# Mutating a helical minibinder against a Planctomycetota glycosyl hydrolase

The target, a secreted glycosyl hydrolase from Planctomycetota: MQRREMIKLVSSGFLAMMTRSLARAETAQQKKKVLFFTRNVGYYHDIVKRKDPNELSFAEQRFVEIAGDMDVEVVCTKDGRVFDQDLSGYDAFAFYCNGDLTQPNDANEPPMSATGKERLLAAVRGGKGFLGFHSTCGCWRTPGDLYANAPREKVDPFLRMLGAEFLAHGPQQEASLTLVSHRLPPIASLGIAEGVAFYDEWYSMKNFNPDMHVILVQETRYLEGDCYRRPPFPCTWARREGEGHVFFTSMGHTEDVWTSPIFATFVTAGLNWVLKNVNVDLPANFSRVTPQADVLPAPPSKK

The starting minibinder, 69 residues long: MKRRKRKLIRRLYREMRKFIKTPKGKRLAKYIIKALRFGDKKTAMRFASKLDKKDRKRVEKLLEEFFEA

In silico complex, binder last:
């Protein structure tokens, strides 16, 4: 067999192999990937504590299951140094975090660096998604009085990206929630026309970003606690940060919440938004549906 | 007139407590009563929807009768 005939045969086999490799690469690129970061500083939420270092926490396992039903890969970590490394492999970040993530914690989990924080924010502005749960609105803190809103440009850059900031919470209790948008799939499939009661540890929040698309409004009349003596405000929303899609829900304190089909539906909706799985129009509605959300409760009385 | 409504609400609470035995159900009954005191039918129904199926059906019937009165 001449050298030219061998080269021709090898070239034909190589082309067929390359075609199959490209098809396999194309299929693999359809699978979205989310980094689930669960580092807590100060108070460590039980729902994200690992009972065994070799086992995922309850929230990590449930999030993996919900994302897996959508054919989404999840990487779970508590190591803040991940943000100092190459982030290009992630399509979105999900956080169940608390406190100043750049500080040490009692669990000896490596902190996020100041540069890592900037890299996270730049990645979101550059088009990566961000999904925040519950206490994530308590990560870092805007300087100034606790019971005051700050000018938007003074709000902590992470909290400004997320869309609001933790103020206080009362006891675990039933809240009346008003559902003000069904636009983001699969929310309409719940069959809930106007609202629902939901048991959780409810927050009071401040420093709202008015460009958000509000989905759930937290009604305040029936909530026990002085921190709820204020007009209704958003507790679940979607917004844009540069090219990135951001979703937040204040729900998620307990195992019962994470097993709720209602909660799972909002997590699925959040993933659809932050991964750009859907093409929906989510205009700002904050000023229309929660016109007094910036009115804060009175500070606690002096002792 | 308002005295009449308060009496009806107290009687409704007593009726609910005759068959609602779980801690969750008892908490929901209190929330339902609070919503009724504000005349908030929608929120009362939101709280009632959280009851176990058996208790929910009975409470929803009681609430329908209350709103008809």
């Amino acid at each position: 067999m001449q050298r030219r005939e061998m080269i021709k045969l090898v070239s034909s086999g190589f082309l067929a192999m390359m075609t199959r490799s490209l098809a396999r690469a194309e299929t693999a690129q359809q699978k979205k990937k989310v980094l689930f970061f669960t580092r807590n500083v100060g108070y460590y939420h039980d729902i994200v504590k690992r009972k065994d270092p070799n086992e995922l926490s309850f929230a990590e396992q449930r999030f993996v299951e919900i994302a897996g039903d959508m054919d989404v890969e999840v990487v779970c970590t508590k190591d803040g140094r991940v943000f100092d490394q190459d982030l290009s492999g992630y399509d979105a970040f999900a956080f169940y975090c608390n406190g100043d993530l750049t500080q040490p914690n009692d669990a000896n989990e490596p902190p996020m660096s100041a540069t890592g924080k900037e890299r996270l924010l730049a990645a979101v502005r550059g088009g990566k998604g961000f999904l925040g749960f519950h206490s994530t609105c308590g990560c870092w803190r805007t300087p100034g009085d606790l019971y005051a809103n700050a000018p938007r440009e003074k709000v902590d850059p992470f909290l400004r990206m997320l869309g609001a900031e933790f103020l206080a919470h009362g006891p675990q209790q039933e809240a009346s929630l008003t559902l003000v948008s069904h636009r983001l799939p699969p929310i309409a499939s719940l069959g809930i026309a106007e609202g629902v009661a939901f048991y959780d540890e409810w927050y009071s929040m401040k420093n709202f970003n008015p460009d958000m698309h509000v989905i759930l409004v937290q009604e305040t009349r029936y909530l026990e606690g002085d921190c709820y003596r204020r007009p209704p405000f958003p507790c679940t929303w979607a917004r844009r940060e540069g090219e990135g899609h951001v979703f937040f829900t204040s729900m998620g304190h307990t195992e019962d919440v994470w097993t709720s089909p209602i909660f799972a539906t909002f997590v699925t909706a959040g993933l659809n938004w932050v991964l750009k799985n859907v093409n929906v129009d989510l205009p700002a509605n904050f000023s229309r549906v929660t016109p007094q959300a910036d009115v804060l409760p009175a500070p606690p009385s002096k002792k | 007139m308002k005295r009449r409504k308060r009496k009806l609400i107290r009687r409704l609470y007593r009726e609910m407590r005759k068959f609602i035995k779980t801690p969750k159900g008892k908490r929901l009954a209190k929330y339902i009563i609070k919503a009724l005191r504000f005349g908030d039918k929608k929120t009362a129904m939101r709280f009632a929807s959280k009851l176990d199926k058996k208790d929910r059906k009975r409470v929803e019937k009681l609430l329908e009768e209350f709103f008809e009165a």

The site comprises two target strands, Glu174 to Thr178 and Gly195 to Tyr199, along with loop residues Glu194, Arg221 and Tyr222. The binder meets it with helices 2 and 3 and the loop between them. Below, two-digit positions belong to the binder and three-digit positions to the target. All structures and binding outcomes are computed, with no measurement behind them.

## Asp40 to Asn

Asp40, in the binder's loop, lies against target Tyr222 and hydrogen-bonds to it. One would expect the Asn variant to bind far more weakly than the starting design. It has no reliable placement on the target, which suggests that the charged carboxylate, a stronger hydrogen-bond acceptor than the amide, matters here. Asp40 stays.

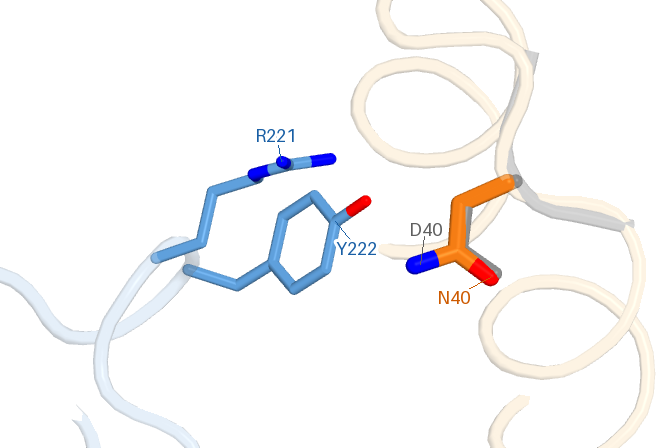
Asp40 to Asn, laid onto the earlier pose, with the old side chain gray, the new one orange, and target Arg221 and Tyr222 blue. Here and below, any dashes link polar atoms that lie close in one sampled model; the description keeps to bonds found in a majority of the models.

## Lys50 to Arg

Lys50 in helix 3 forms a salt bridge with target Glu174 and touches Ala197. With Arg, the interface is predicted to bind better. Both contacts persist and Arg50 also reaches Phe198, while binder Arg46 settles against Thr178. The longer side chain probably covers more of the strand while still pairing with the acid. This becomes the best design so far.

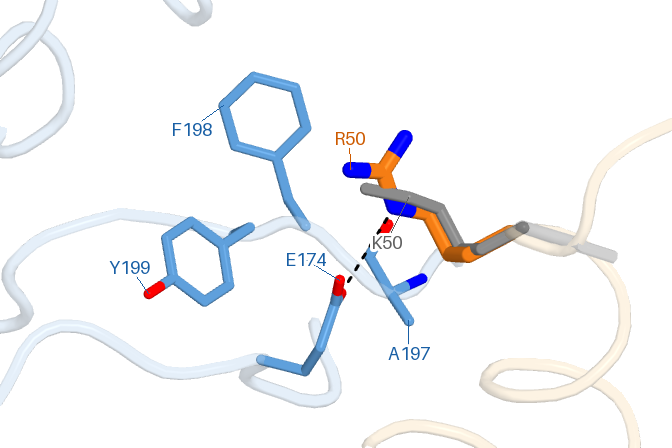
Lys50 to Arg beside target Glu174, Ala197, Phe198 and Tyr199.

## Phe38 to Asn

Phe38 in helix 2 rests on target Tyr222. Carrying Asn, the binder is modelled to attach about as firmly as the best design so far. Asn38 still touches Tyr222 and hydrogen-bonds to Arg221, perhaps offsetting the lost ring. The mutation is not kept.

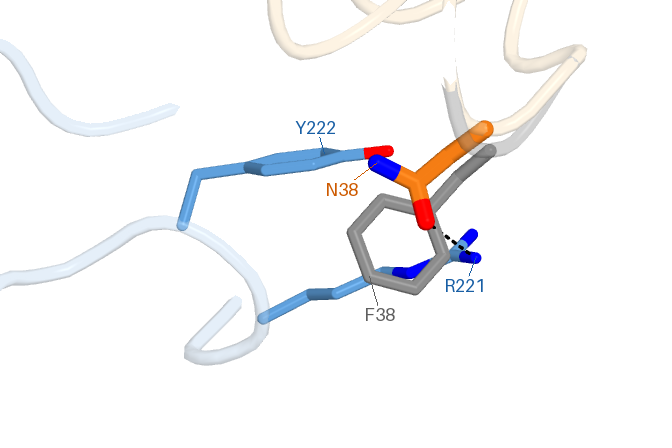
Phe38 to Asn beside target Arg221 and Tyr222.

## Arg27 to Glu, Phe38 to Gln, Lys42 to Glu and Arg46 to Ala

In helix 2, Arg27 grazes target Tyr199 and Phe38 meets Tyr222. In helix 3, Lys42 touches Glu194, while Arg46 pairs with that acid, hydrogen-bonds along Ser176 to Thr178 and lies across Gly195 to Ala197. One would expect this variant to bind far more weakly. No dependable complex emerges, and it is dropped. New acids near an acidic site may hurt, as may truncating Arg46, but the effects cannot be separated.

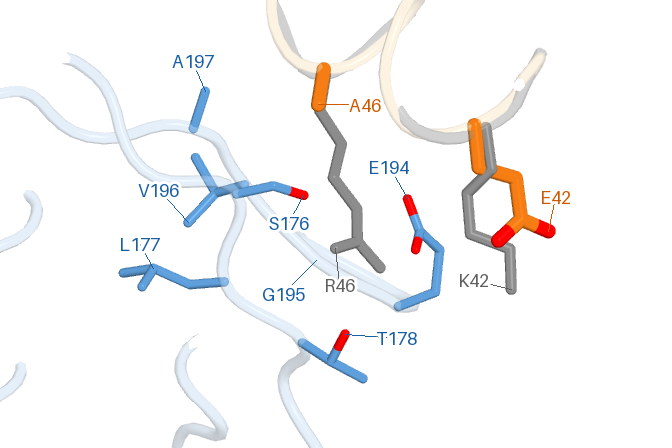
Arg46 to Ala and Lys42 to Glu, laid onto the earlier pose, with target Ser176 to Thr178 and Glu194 to Ala197.

## Arg46 to His

Here only Arg46 changes, the residue spanning both target strands and pairing with Glu194. The predicted interface binds far worse. His46 retains just a hydrogen bond to Ser176 and contact with Gly195. The short, polar ring seems to give up arginine's network without offering good nonpolar packing in exchange, and it is not adopted.

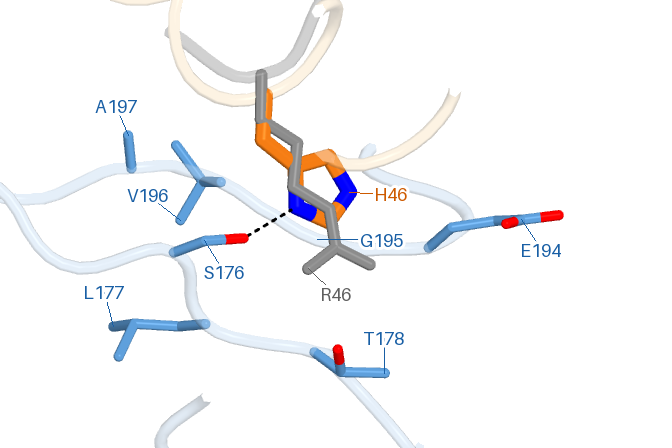
Arg46 to His with target Ser176 to Thr178 and Glu194 to Ala197.

## Lys34 to Ile, Ala35 to Phe, Lys42 to His and Arg50 to Thr

Lys34 and Ala35 in helix 2 sit against target Tyr222, Lys42 touches Glu194, and Arg50 bridges to Glu174. Carrying these mutations, the binder is expected to attach far less firmly. It cannot be placed with confidence and is set aside. Crowding at Tyr222 and loss of the salt bridge are both plausible causes.

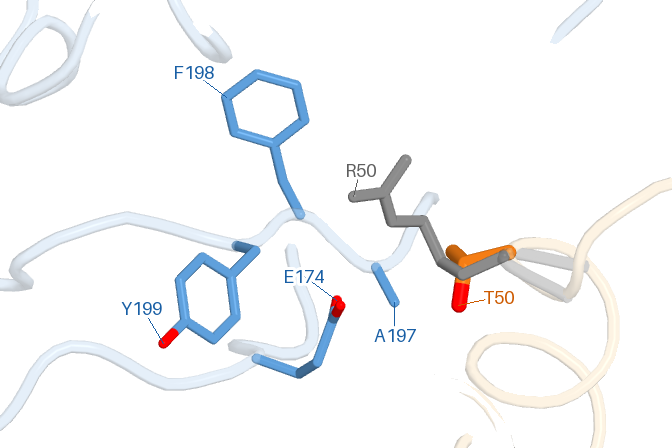
Arg50 to Thr, laid onto the earlier pose, with target Glu174 and Ala197 to Tyr199.

## Tyr31 to Leu, Phe38 to Asn, Lys42 to Arg and Arg46 to Leu

Tyr31 in helix 2 leans on target Glu174, Phe38 on Tyr222 and Lys42 on Glu194, while Arg46 holds its network across the strands. One would expect this variant to bind far more tightly, and all four mutations enter the best design so far.

Leu31 and Asn38 keep their predecessors' partners, and Arg42 adds a hydrogen bond to the Glu194 backbone. Leu46 lies on Gly195 and Val196, and neighbouring Phe47 gains contact with Ala175 and Ser176. The Arg46 network is evidently replaceable, perhaps because leucine costs less to bury and lets the helix seat closer. No single mutation can take the credit, though Asn38 alone made little difference.

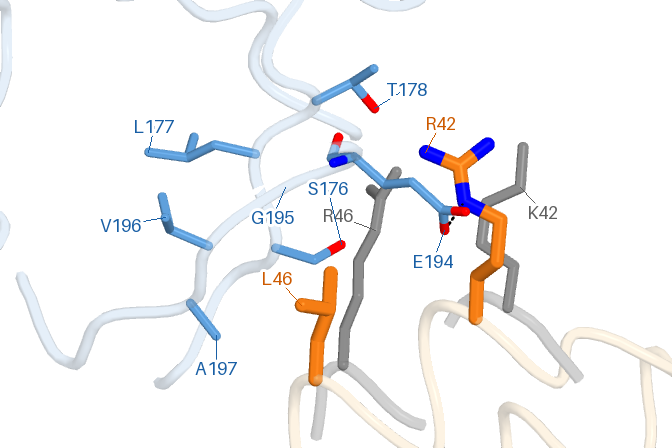
Arg46 to Leu and Lys42 to Arg with target Ser176 to Thr178 and Glu194 to Ala197.

## Leu28 to Val

Leu28 in helix 2 touches target Glu174. With Val, the computed interface binds about the same. Val28 keeps that contact and Arg50 now also rests against Glu174, so a smaller nonpolar side chain appears sufficient. Leu28 stays.

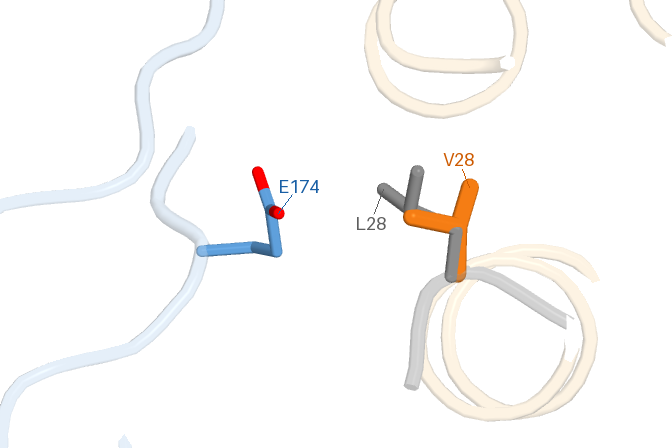
Leu28 to Val beside target Glu174.

## Arg27 to Glu, Asn38 to Leu, Leu46 to Met and Phe47 to Tyr

Arg27 now forms a salt bridge with target Glu174. Asn38 touches Tyr222, Leu46 covers Gly195 and Val196, and Phe47 covers Glu174 to Ser176 and Ala197. This binder is predicted to attach far less firmly and is discarded.

Leu38 and Met46 keep the old contacts, but Glu27 only brushes the target and Tyr47 trades Ala175 and Ser176 for Tyr222. Arg42 loses its backbone hydrogen bond and Arg50 leaves Phe198. The charge reversal and a shift of helix 3 may both contribute.

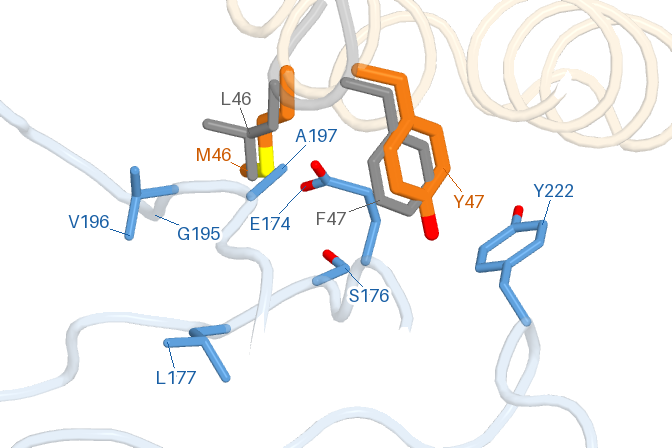
Phe47 to Tyr and Leu46 to Met with target Glu174, Ser176, Gly195 to Ala197 and Tyr222.

## Leu28 to Tyr, Asn38 to Glu, Thr43 to Val and Arg50 to Tyr

Leu28 touches target Glu174, while Asn38 and helix 3's Thr43 touch Tyr222. Arg50 now pairs with both Glu174 and Asp256, on a target helix. One would expect far weaker binding from this variant, and it is not kept. Positions 28, 38 and 43 retain their partners, but Tyr50 lies on Val196 and Ala197 with neither salt bridge. Arg42's backbone bond and Phe47's contact with Glu174 also go. Lost charge pairing is a likely contributor, though not isolated here.

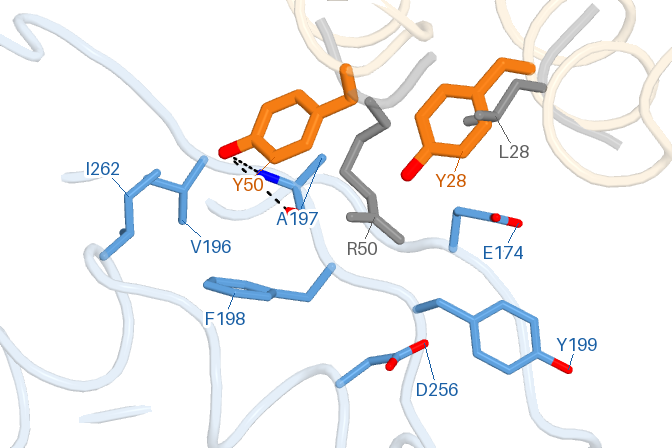
Arg50 to Tyr and Leu28 to Tyr with target Glu174, Val196 to Tyr199 and Asp256.

## Phe47 to Tyr

Phe47 in helix 3 lies over target Glu174, Ala175, Ser176 and Ala197. With Tyr, the modelled interface binds worse. Of these partners the ring keeps only Glu174, and it picks up Tyr222, while Asn38 gains a hydrogen bond to Arg221. The hydroxyl probably fits poorly against the strands and displaces the ring. Phe47 stays.

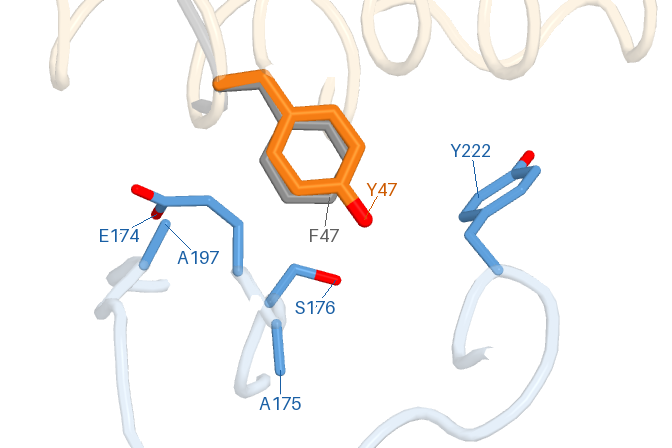
Phe47 to Tyr with target Glu174 to Ser176, Ala197 and Tyr222.

## Arg27 to Lys

Arg27 pairs with target Glu174 and rests on Tyr199. Carrying Lys, the binder is expected to attach with about equal firmness. Lys27 makes no lasting contact, so this salt bridge looks dispensable, perhaps because Arg50 still engages Glu174. Arg27 is retained.

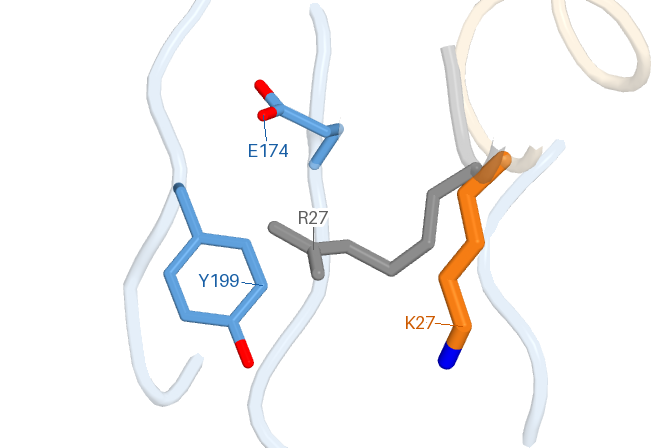
Arg27 to Lys with target Glu174 and Tyr199.

## Leu28 to Glu

Leu28 offers target Glu174 a nonpolar surface. One would expect the Glu variant to bind more weakly. Glu28 still touches Glu174, putting like charges together. Arg27's salt bridge disappears, as do Phe47's contact with Ala175 and Arg50's with Phe198. Repulsion is the likely cause, since uncharged Val is tolerated. Leu28 stays.

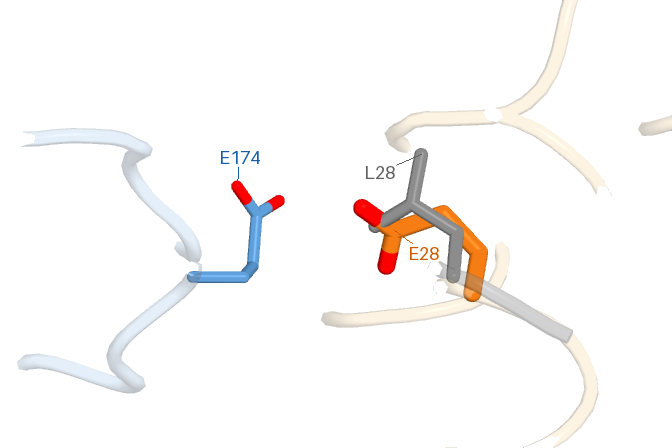
Leu28 to Glu beside target Glu174.

## Arg27 to Lys, Ala35 to Phe, Phe47 to Tyr and Arg50 to Asn

Arg27 pairs with target Glu174, Ala35 touches Tyr222, Phe47 covers the strands, and Arg50 bridges to Glu174 and Asp256. The interface is predicted to bind far worse, with no trustworthy bound arrangement, and the variant is dropped. Lys27 alone is neutral and Tyr47 alone is unfavorable, so bulk at 35 or lost charge at 50 may deepen the loss.

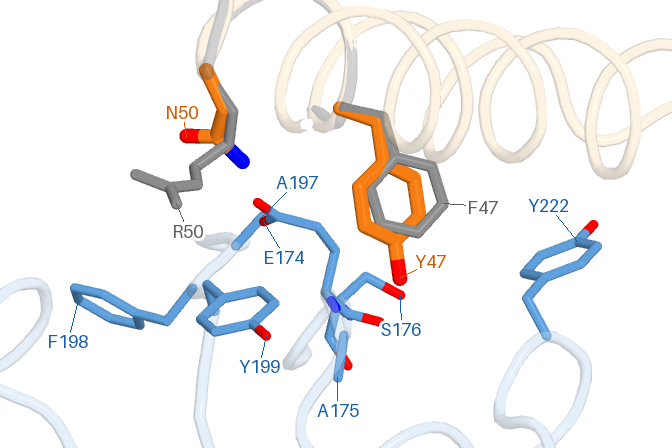
Phe47 to Tyr and Arg50 to Asn, laid onto the earlier pose, with target Glu174 to Ser176, Ala197 to Tyr199 and Tyr222.

## What this target wants

The best design overall carries Tyr31 to Leu, Phe38 to Asn, Lys42 to Arg, Arg46 to Leu and Lys50 to Arg. Its interface is confidently modelled, and it is predicted to bind far better than the start.

Its sequence: MKRRKRKLIRRLYREMRKFIKTPKGKRLAKLIIKALRNGDKRTAMLFASRLDKKDRKRVEKLLEEFFEA

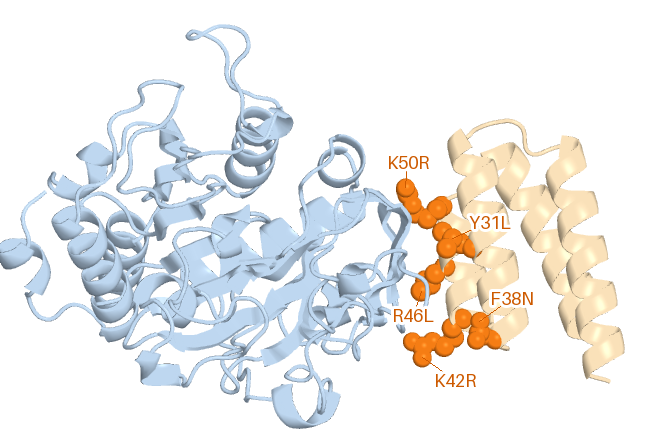
The final complex, with the target pale blue, the binder pale orange and side chains that differ from the start as orange spheres.

The predictions favor a nonpolar centre on helix 3, with Leu46 and Phe47 lying on the target's strands, flanked by positive charge: Arg50 toward Glu174 and Asp256, and Arg42 toward Glu194. On helix 2 they favor aliphatic residues at 28 and 31 beside Glu174, although Leu31, Arg42 and Leu46 are supported only as a group. At target Tyr222 they favor keeping Asp40, while position 38 accepts Phe or Asn. Position 27 accepts Arg or Lys.

They disfavor Asn at 40, His at 46, Tyr at 47 and Glu at 28. On the weaker evidence of combined mutations, they also argue against acids at 27 or 42, a bulky residue at 35 and an uncharged one at 50.